# Side-chain swaps in a minibinder against a Myb/SANT-like domain protein

The target, a Myb/SANT-like DNA-binding domain-containing protein from Osteoglossocephalai: MEYSEKWTDCEVQALLRIFSSKEIQRGFASSKRNSKVYSNISAQLLLVGIHHSAKQCREKLKKLKQDYKKIKEHNNLNNSDQRTGKWYGSMDAILGHKPACTRNVESKDSEASDTDISVKGK

The starting minibinder, 92 residues long: SYSKEQKKEISEEKLEELRADAEDYGERQSEYFLYIKEKNGGSLEIVLNFLKNLKDAKKDFEAEVDDKYISDMFNEKIGIINEYKEEAEANQ

In silico complex, binder last:
């Protein structure tokens, strides 16, 4: 690849710190157009000297989310064979308290589900 | 339809971005629907709410670009959820 699609550990740590911020999480929850949120993530990375495009941020976060879901599903099905991964704990801290992060439930500020399971989202 | 030449001027980069955004939204709605259905059952109210979300989003994206890939993606997700609507109605 001409631009490095590789992410160093420091770069992933910065990405996850930005991804976990309230600003970014609210952007994903309220937006039908995630590209704007990924552009914001890319811009924040640039401010700390990290050069990854919005497309690269989208692709990396999708991979991290896929890896997290795979481990979480395995662990839910196999109590005696618990697994983890390098970023699993960090992703769980961000996503583990939310109902299946199907994200964008922006009409969801409606909280139409006050009696609901508080799964948040819609 | 109208303004076909304006649609020809949508860059390939912008089209790729719109397709990715539509895919993200459709996946997000489908995953959340299945989660809610698993936790609470597939009531008609829940099914209709997710159908509305997808149909509204489909209109929003189609107002910006006339793209078969985007329309087919939304129609696929809507079709899957419609099967649960028919099941919910049949169980009444």
């Amino acid at each position: 690849m001409e631009y490095s699609e590789k992410w160093t550990d420091c770069e992933v740590q910065a990405l996850l710190r930005i991804f976990s911020s309230k600003e970014i999480q609210r952007g994903f929850a309220s937006s039908k157009r995630n590209s704007k949120v990924y552009s914001n993530i890319s811009a924040q990375l640039l401010l700390v000297g990290i050069h990854h495009s919005a497309k690269q941020c989208r692709e990396k976060l999708k991979k991290l989310k896929q890896d997290y879901k795979k481990i979480k599903e395995h662990n839910n099905l196999n109590n005696s064979d618990q697994r983890t991964g390098k970023w699993y704990g960090s992703m769980d801290a961000i996503l583990g308290h939310k109902p299946a992060c199907t994200r964008n439930v922006e009409s969801k500020d409606s909280e139409a589900s006050d009696t609901d399971i508080s799964v948040k989202g819609k | 339809s109208y303004s076909k030449e304006q649609k020809k001027e949508i860059s390939e980069e912008k089209l790729e971005e719109l397709r990715a955004d539509a895919e993200d939204y459709g996946e997000r709605q489908s995953e959340y629907f299945l989660y809610i259905k698993e936790k609470n059952g597939g009531s008609l109210e829940i099914v209709l709410n997710f159908l509305k979300n997808l149909k509204d989003a489909k209109k929003d994206f189609e107002a910006e670009v006339d793209d078969k890939y985007i329309s087919d993606m939304f129609n696929e997700k809507i079709g899957i959820i419609n099967e649960y609507k028919e099941e919910a109605e049949a169980n009444q």

The site was rich in positive charge. It centred on the target's loop residues Lys32 and Arg33 and its helical residues Asn34, Ser35, Arg58 and Lys62, which the binder met with its first two helices. All structures and changes in binding described here came from computation, not experiment. Each variant was built on the incumbent, the best design so far, and compared with it.

## E27K

The binder's Glu27, in helix 1, only grazed the target's Lys62. Swapping it for lysine lowered predicted affinity. The binder shifted, and Lys27 found no lasting partner, perhaps because this basic surface repelled the added positive charge.

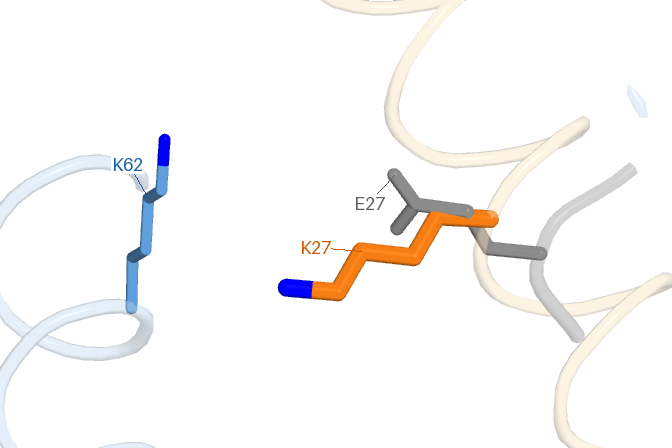
E27K beside target Lys62, with the old side chain gray, the new one orange and target residues blue. Throughout, dashed lines are the polar contacts of just the one model drawn; some don't hold up in repeat predictions, and the text doesn't count them.

## A20Q

Ala20, in the binder's helix 1, rested against the target's Arg58. With glutamine there, predicted affinity was higher, and this variant became the incumbent.

Gln20 kept the packing and added hydrogen bonding to Arg58, including a backbone interaction. A longer, polar side chain apparently made better use of the arginine, even though the binder moved and lost salt bridges from its Glu16 to target Lys55 and from its Glu31 to target Lys69.

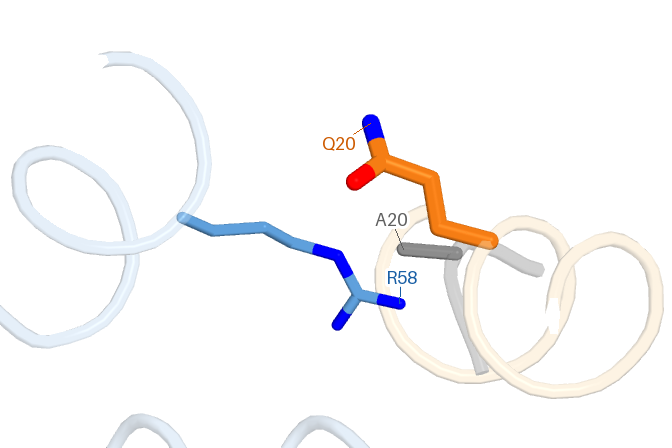
A20Q with the target's Arg58.

## D24Y/F61Q

The binder's Asp24 lay against target Asn34, hydrogen-bonded to it and formed a salt bridge with Arg58. Phe61, in binder helix 2, leaned on target Arg33. Predicted affinity was far lower after the double swap, and no reliable bound arrangement emerged. Losing either the acid or the ring at position 61 could have been responsible.

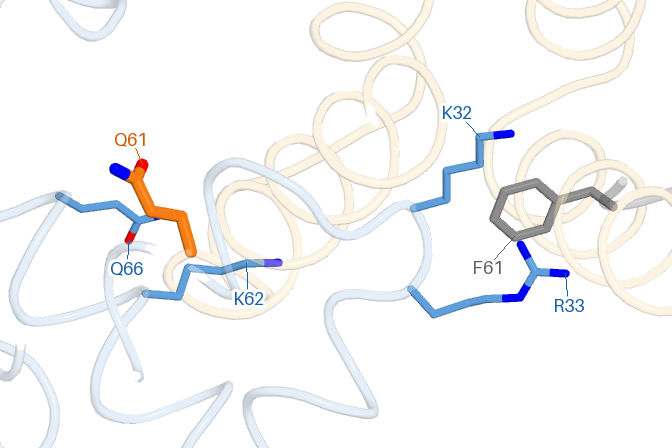
F61Q, overlaid on the incumbent's pose, near target Lys32, Arg33, Lys62 and Gln66.

## E38K

Glu38, in binder helix 1, had no persistent contact with the target. Reversing its charge gave lower predicted affinity. Lys38 made no contact either, while the binder shifted and its Glu31 regained the salt bridge to target Lys69. The contacts did not explain the loss.

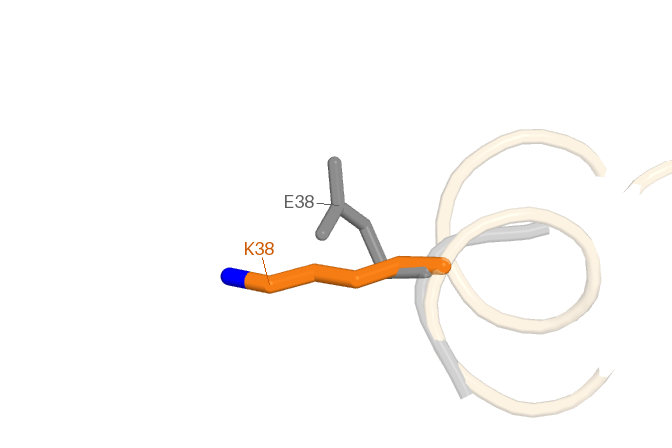
E38K, with the old binder overlaid on the new pose and no target residue near enough to draw.

## Q20L/D24Q

Both swaps fell on binder residues holding target Arg58: Gln20 by hydrogen bonding and packing, and Asp24, which also engaged Asn34, by a salt bridge. The result was a much lower predicted affinity, with no dependable placement of the binder. Leucine's side chain cannot hydrogen-bond and glutamine carries no charge, so together they probably loosened the hold on Arg58.

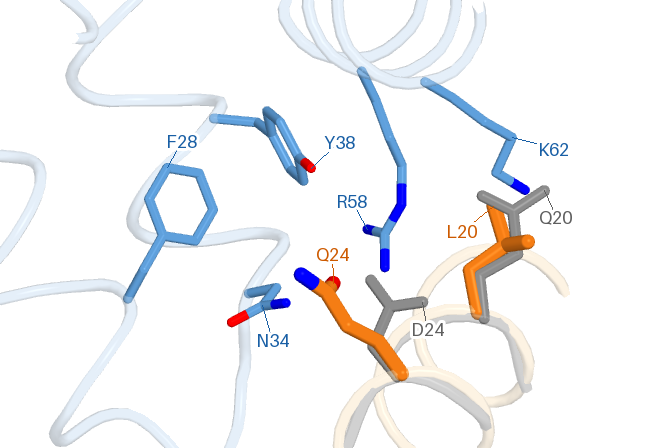
Q20L/D24Q, overlaid on the incumbent's pose, among target Phe28, Asn34, Tyr38, Arg58 and Lys62.

## F61E

Glutamate replaced the binder's Phe61, whose ring lay against target Arg33. Predicted affinity fell steeply, and the complex could not be modelled with confidence. An acid might seem a natural partner for arginine, but it evidently could not stand in for a flat, nonpolar surface.

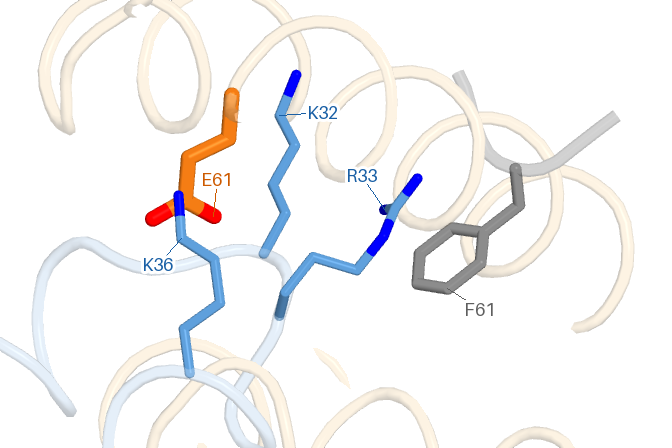
F61E, overlaid on the incumbent's pose, near target Lys32, Arg33 and Lys36.

## E17D/D21S/I36G

In binder helix 1, Glu17 touched target Ser35, and Ile36 had no stable contact. Asp21 nestled against target Arg33, Asn34 and Ser35, hydrogen-bonded to Ser35 and its backbone, and formed a salt bridge with Arg58.

This variant had far lower predicted affinity and no trustworthy pose. Loss of the Asp21 network was a plausible cause, although the shorter residue at 17 or a helix-weakening glycine could have contributed.

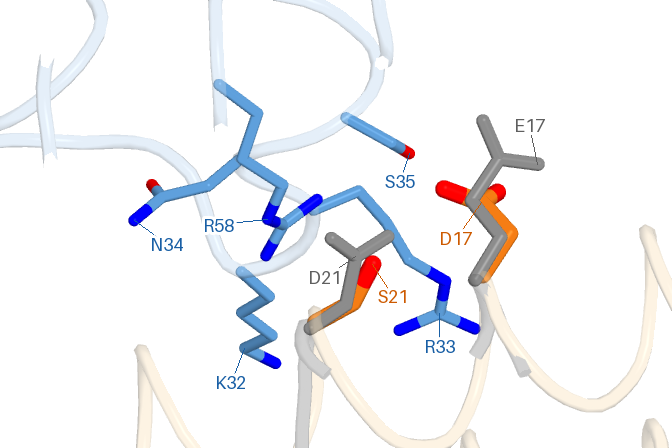
E17D and D21S, overlaid on the incumbent's pose, with target Arg33, Asn34, Ser35 and Arg58.

## F61H

Histidine offered a smaller, more polar ring in place of the binder's Phe61, the packing partner of target Arg33. Predicted affinity was much lower, and the binding mode became uncertain. Aromatic character alone did not appear to be enough.

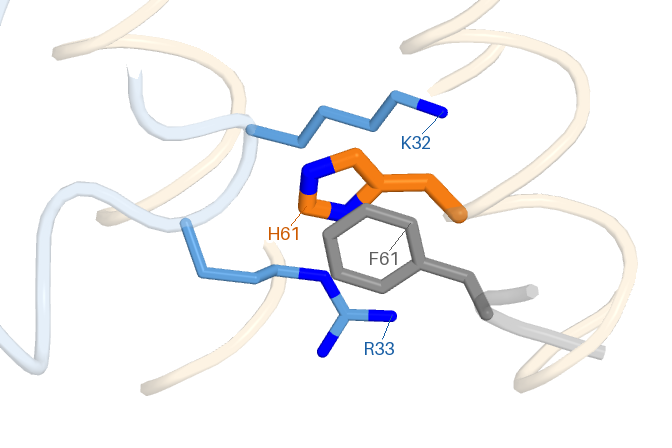
F61H next to target Lys32 and Arg33.

## D21Q

This swap changed only the binder's Asp21, which linked the target's Arg33–Ser35 stretch to Arg58. It brought a large drop in predicted affinity and left no convincing pose. Glutamine is longer and neutral, so it probably forfeited both the salt bridge and the close fit to Ser35.

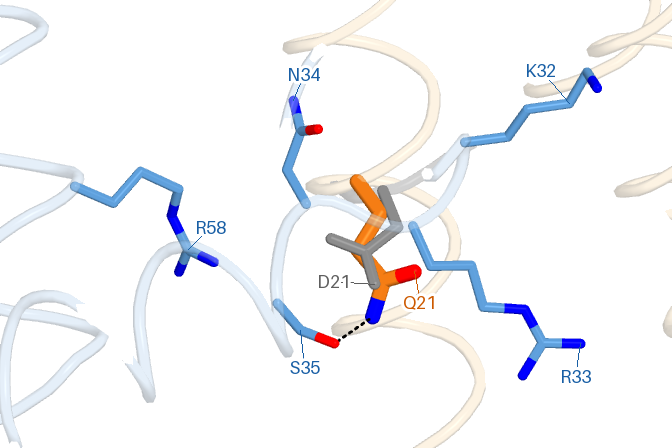
D21Q amid target Lys32, Arg33, Asn34, Ser35 and Arg58.

## L18I/N53E/D60E

Leu18, in binder helix 1, sat against target Arg33. In helix 2, Asn53 had no regular partner, and Asp60 formed a salt bridge with target Lys32. Predicted affinity was higher, and all three swaps passed into the new incumbent.

In the shifted pose, Ile18 only brushed Arg33, Glu53 made no lasting contact, and Glu60 kept the bridge to Lys32. Longer reach at 60 or added negative charge at 53 may have helped, but neither was tested alone.

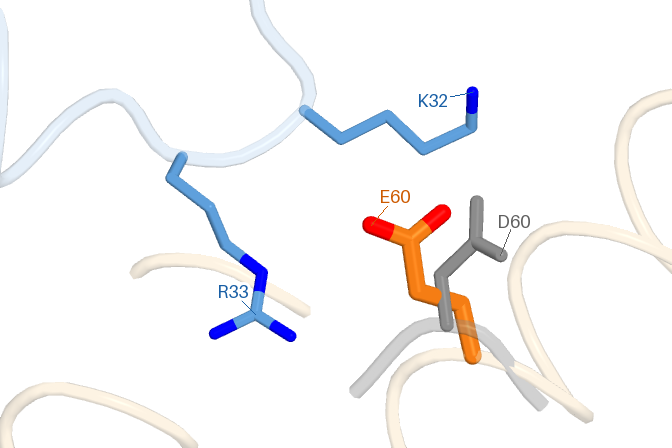
D60E with target Lys32 and Arg33.

## D24E/Y32D

The binder's Asp24 still engaged target Asn34 and Arg58, whereas its Tyr32 no longer held any steady contact. The pair of swaps raised predicted affinity and was carried forward.

Glu24 preserved the aspartate's interactions, and Asp32 made none. As the binder moved, its Arg28 gained packing and a hydrogen bond with target Ala29, the latter to the backbone, while Gln20 lost its backbone interaction with Arg58. The gain could have come from this repositioning or from the extra negative charge.

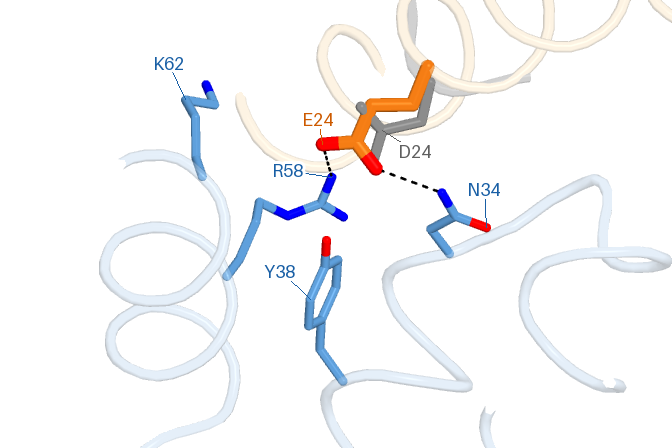
D24E, with the old binder overlaid on the new pose, near target Asn34, Tyr38, Arg58 and Lys62.

## K37Y/E38K/S71T

None of the binder's Lys37 and Glu38, in helix 1, or Ser71, in helix 3, touched the target consistently. Predicted affinity was about the same, so the incumbent stayed. The pose shifted, but the new side chains also lacked partners. Removing Lys37 may have offset the E38K charge reversal that was unfavorable on its own.

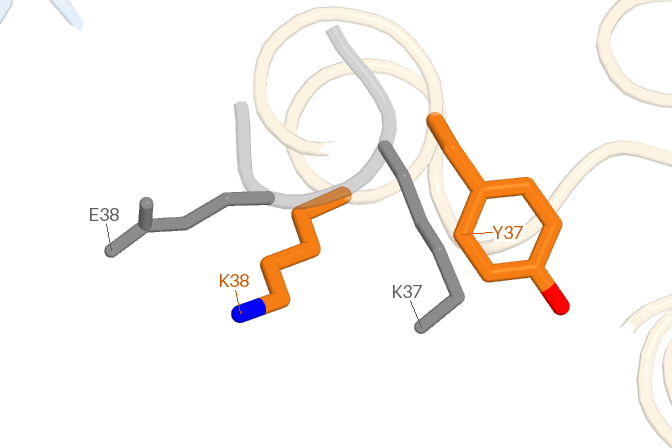
K37Y and E38K, with the old binder overlaid on the new pose and no target residue within drawing range.

## Y35E

Tyr35, in binder helix 1, lay against the target's loop residue Pro99. Glutamate left predicted affinity essentially unchanged and was not kept. The binder shifted and Glu35 scarcely reached Pro99, suggesting that the ring's contact mattered little or that the added charge compensated.

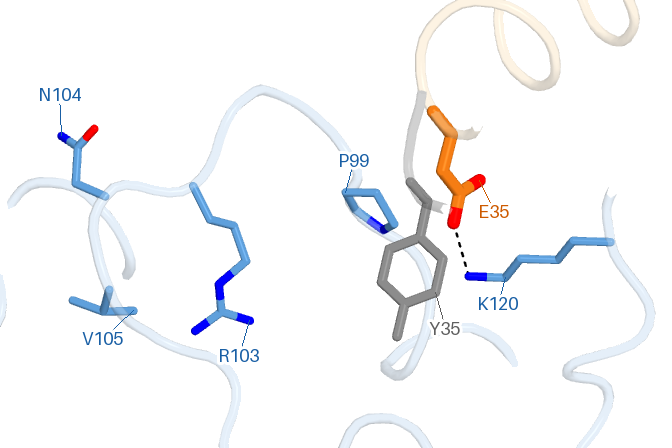
Y35E near target Pro99, Arg103, Asn104, Val105 and Lys120.

## E24Y/L34A

The binder's Glu24 bridged target Asn34 and Arg58, while its Leu34 had no steady target contact. Predicted affinity was lower for this pair.

Tyr24 settled against target Phe28 instead, and Ala34 touched nothing consistently. In the altered pose, binder Gln20 lost its hydrogen bond to Arg58, and Asp21 lost its bond to the Ser35 backbone but gained a salt bridge with Arg33. Binder Lys14 also came near the like-charged Arg33. The new contacts seemed a poor trade for the polar network.

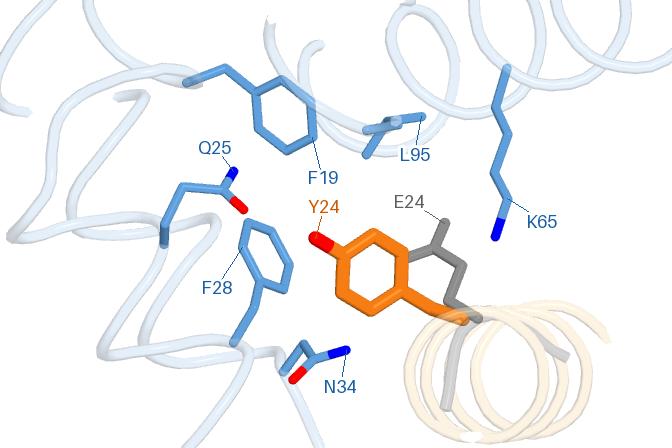
E24Y, with the old binder overlaid on the new pose, near target Phe28, Asn34 and Lys65.

## D21N/R28S/F61I

The binder's Asp21 bonded to target Asn34, Ser35 and Arg58, and its Phe61 rested on Arg33. Its Arg28 hydrogen-bonded to the backbone of target Phe28, Ala29 and Ser31 and lay along Ala29 and Ser30.

Predicted affinity was far lower, with no credible pose. A charge, a long hydrogen-bond donor and a ring had gone at once, so their effects could not be separated.

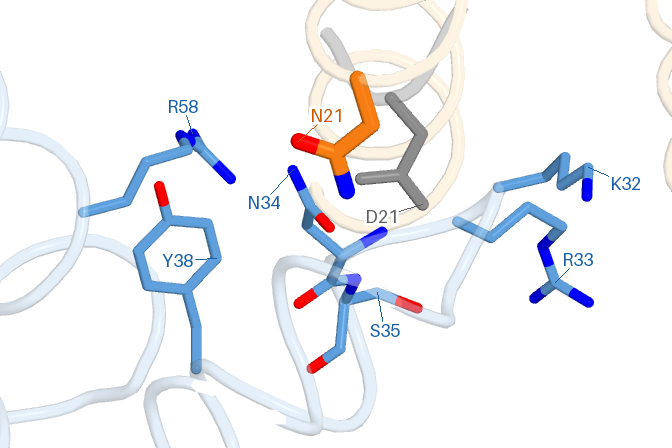
D21N with target Arg33, Asn34, Ser35, Tyr38 and Arg58.

## E27R/E31K/E64L

The binder's Glu27 and Glu31 had no lasting partners, but Glu64, in helix 2, formed a salt bridge with target Arg33. Replacing all three sharply lowered predicted affinity and left the pose unresolved. The missing bridge, the large swing toward positive charge, or both probably worked against binding to this basic site.

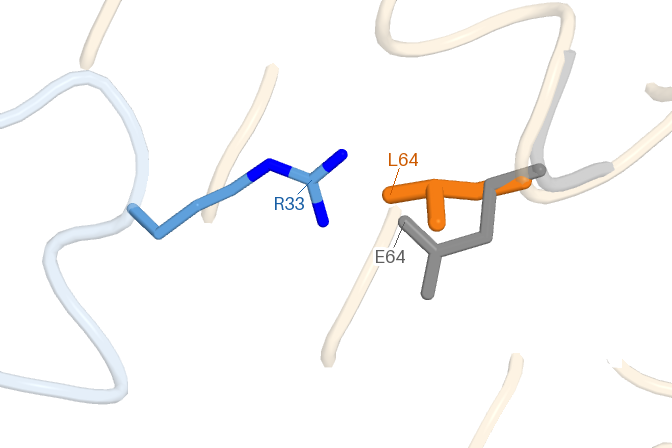
E64L, overlaid on the incumbent's pose, beside target Arg33.

## R28V/F61W

The binder's Arg28 held the target backbone around Phe28–Ser31, and its Phe61 covered Arg33. Much lower predicted affinity followed.

Val28 made no stable contact, and Trp61 leaned on target Lys32 instead. The displaced binder gained contacts from Glu24 to target Tyr38 and from Glu31 to target Lys65, which apparently could not make up for those lost. Either swap might have been to blame.

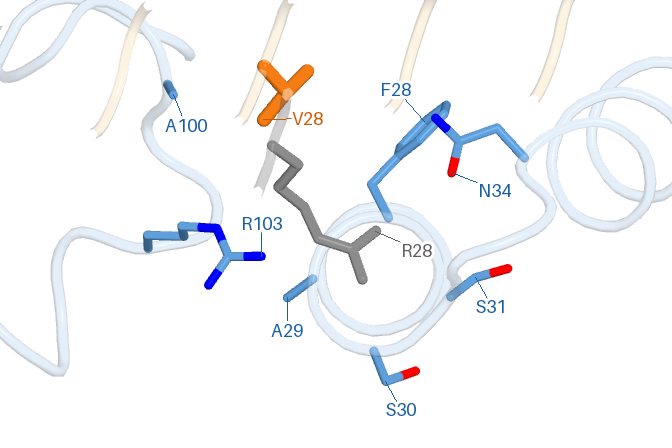
R28V near target Phe28, Ala29, Ser30 and Ser31.

## F61K

Lysine took the place of the binder's Phe61, against target Arg33. Here predicted affinity was far lower, and no pose could be assigned reliably. Charge repulsion may have played a part, but glutamate and histidine had fared similarly, pointing to the lost phenyl ring as the common cause.

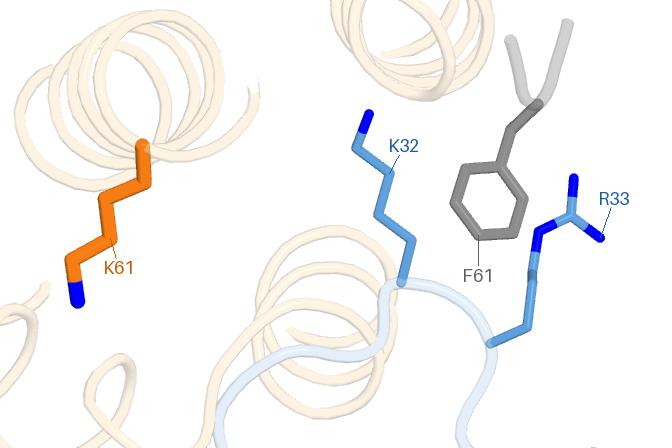
F61K, overlaid on the incumbent's pose, near target Lys32 and Arg33.

## The resulting design

The best design overall combined L18I/A20Q/D24E/Y32D/N53E/D60E. Its predicted affinity was far higher than that of the starting design, and its interface was modelled with confidence.

Its sequence: SYSKEQKKEISEEKLEEIRQDAEEYGERQSEDFLYIKEKNGGSLEIVLNFLKELKDAKKEFEAEVDDKYISDMFNEKIGIINEYKEEAEANQ

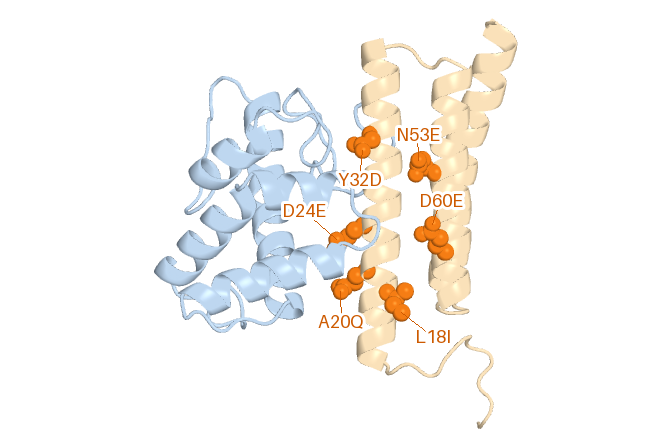
The final complex, with the target pale blue, the binder pale orange and side chains that differ from the start as orange spheres.

## What this target wants from a binder

The predictions favored a polar, acidic face on helix 1 around the target's Asn34, Ser35 and Arg58. That meant a short acid at binder position 21, glutamine rather than alanine at 20, and an acid at 24. Binder Arg28 supplied hydrogen bonds to the nearby target backbone, although it was never changed alone.

On helix 2, they favored phenylalanine at 61 against target Arg33; every variant that replaced it had far lower predicted affinity. Acids at binder positions 60 and 64 accompanied it, pairing with target Lys32 and Arg33. At the edge of the interface, binder position 35 tolerated glutamate in place of tyrosine.

The predictions argued against neutralizing Asp21, replacing Phe61, or giving up the polar hold on target Arg58. They also generally disfavored making the binder more positive, even at positions with little or no direct contact.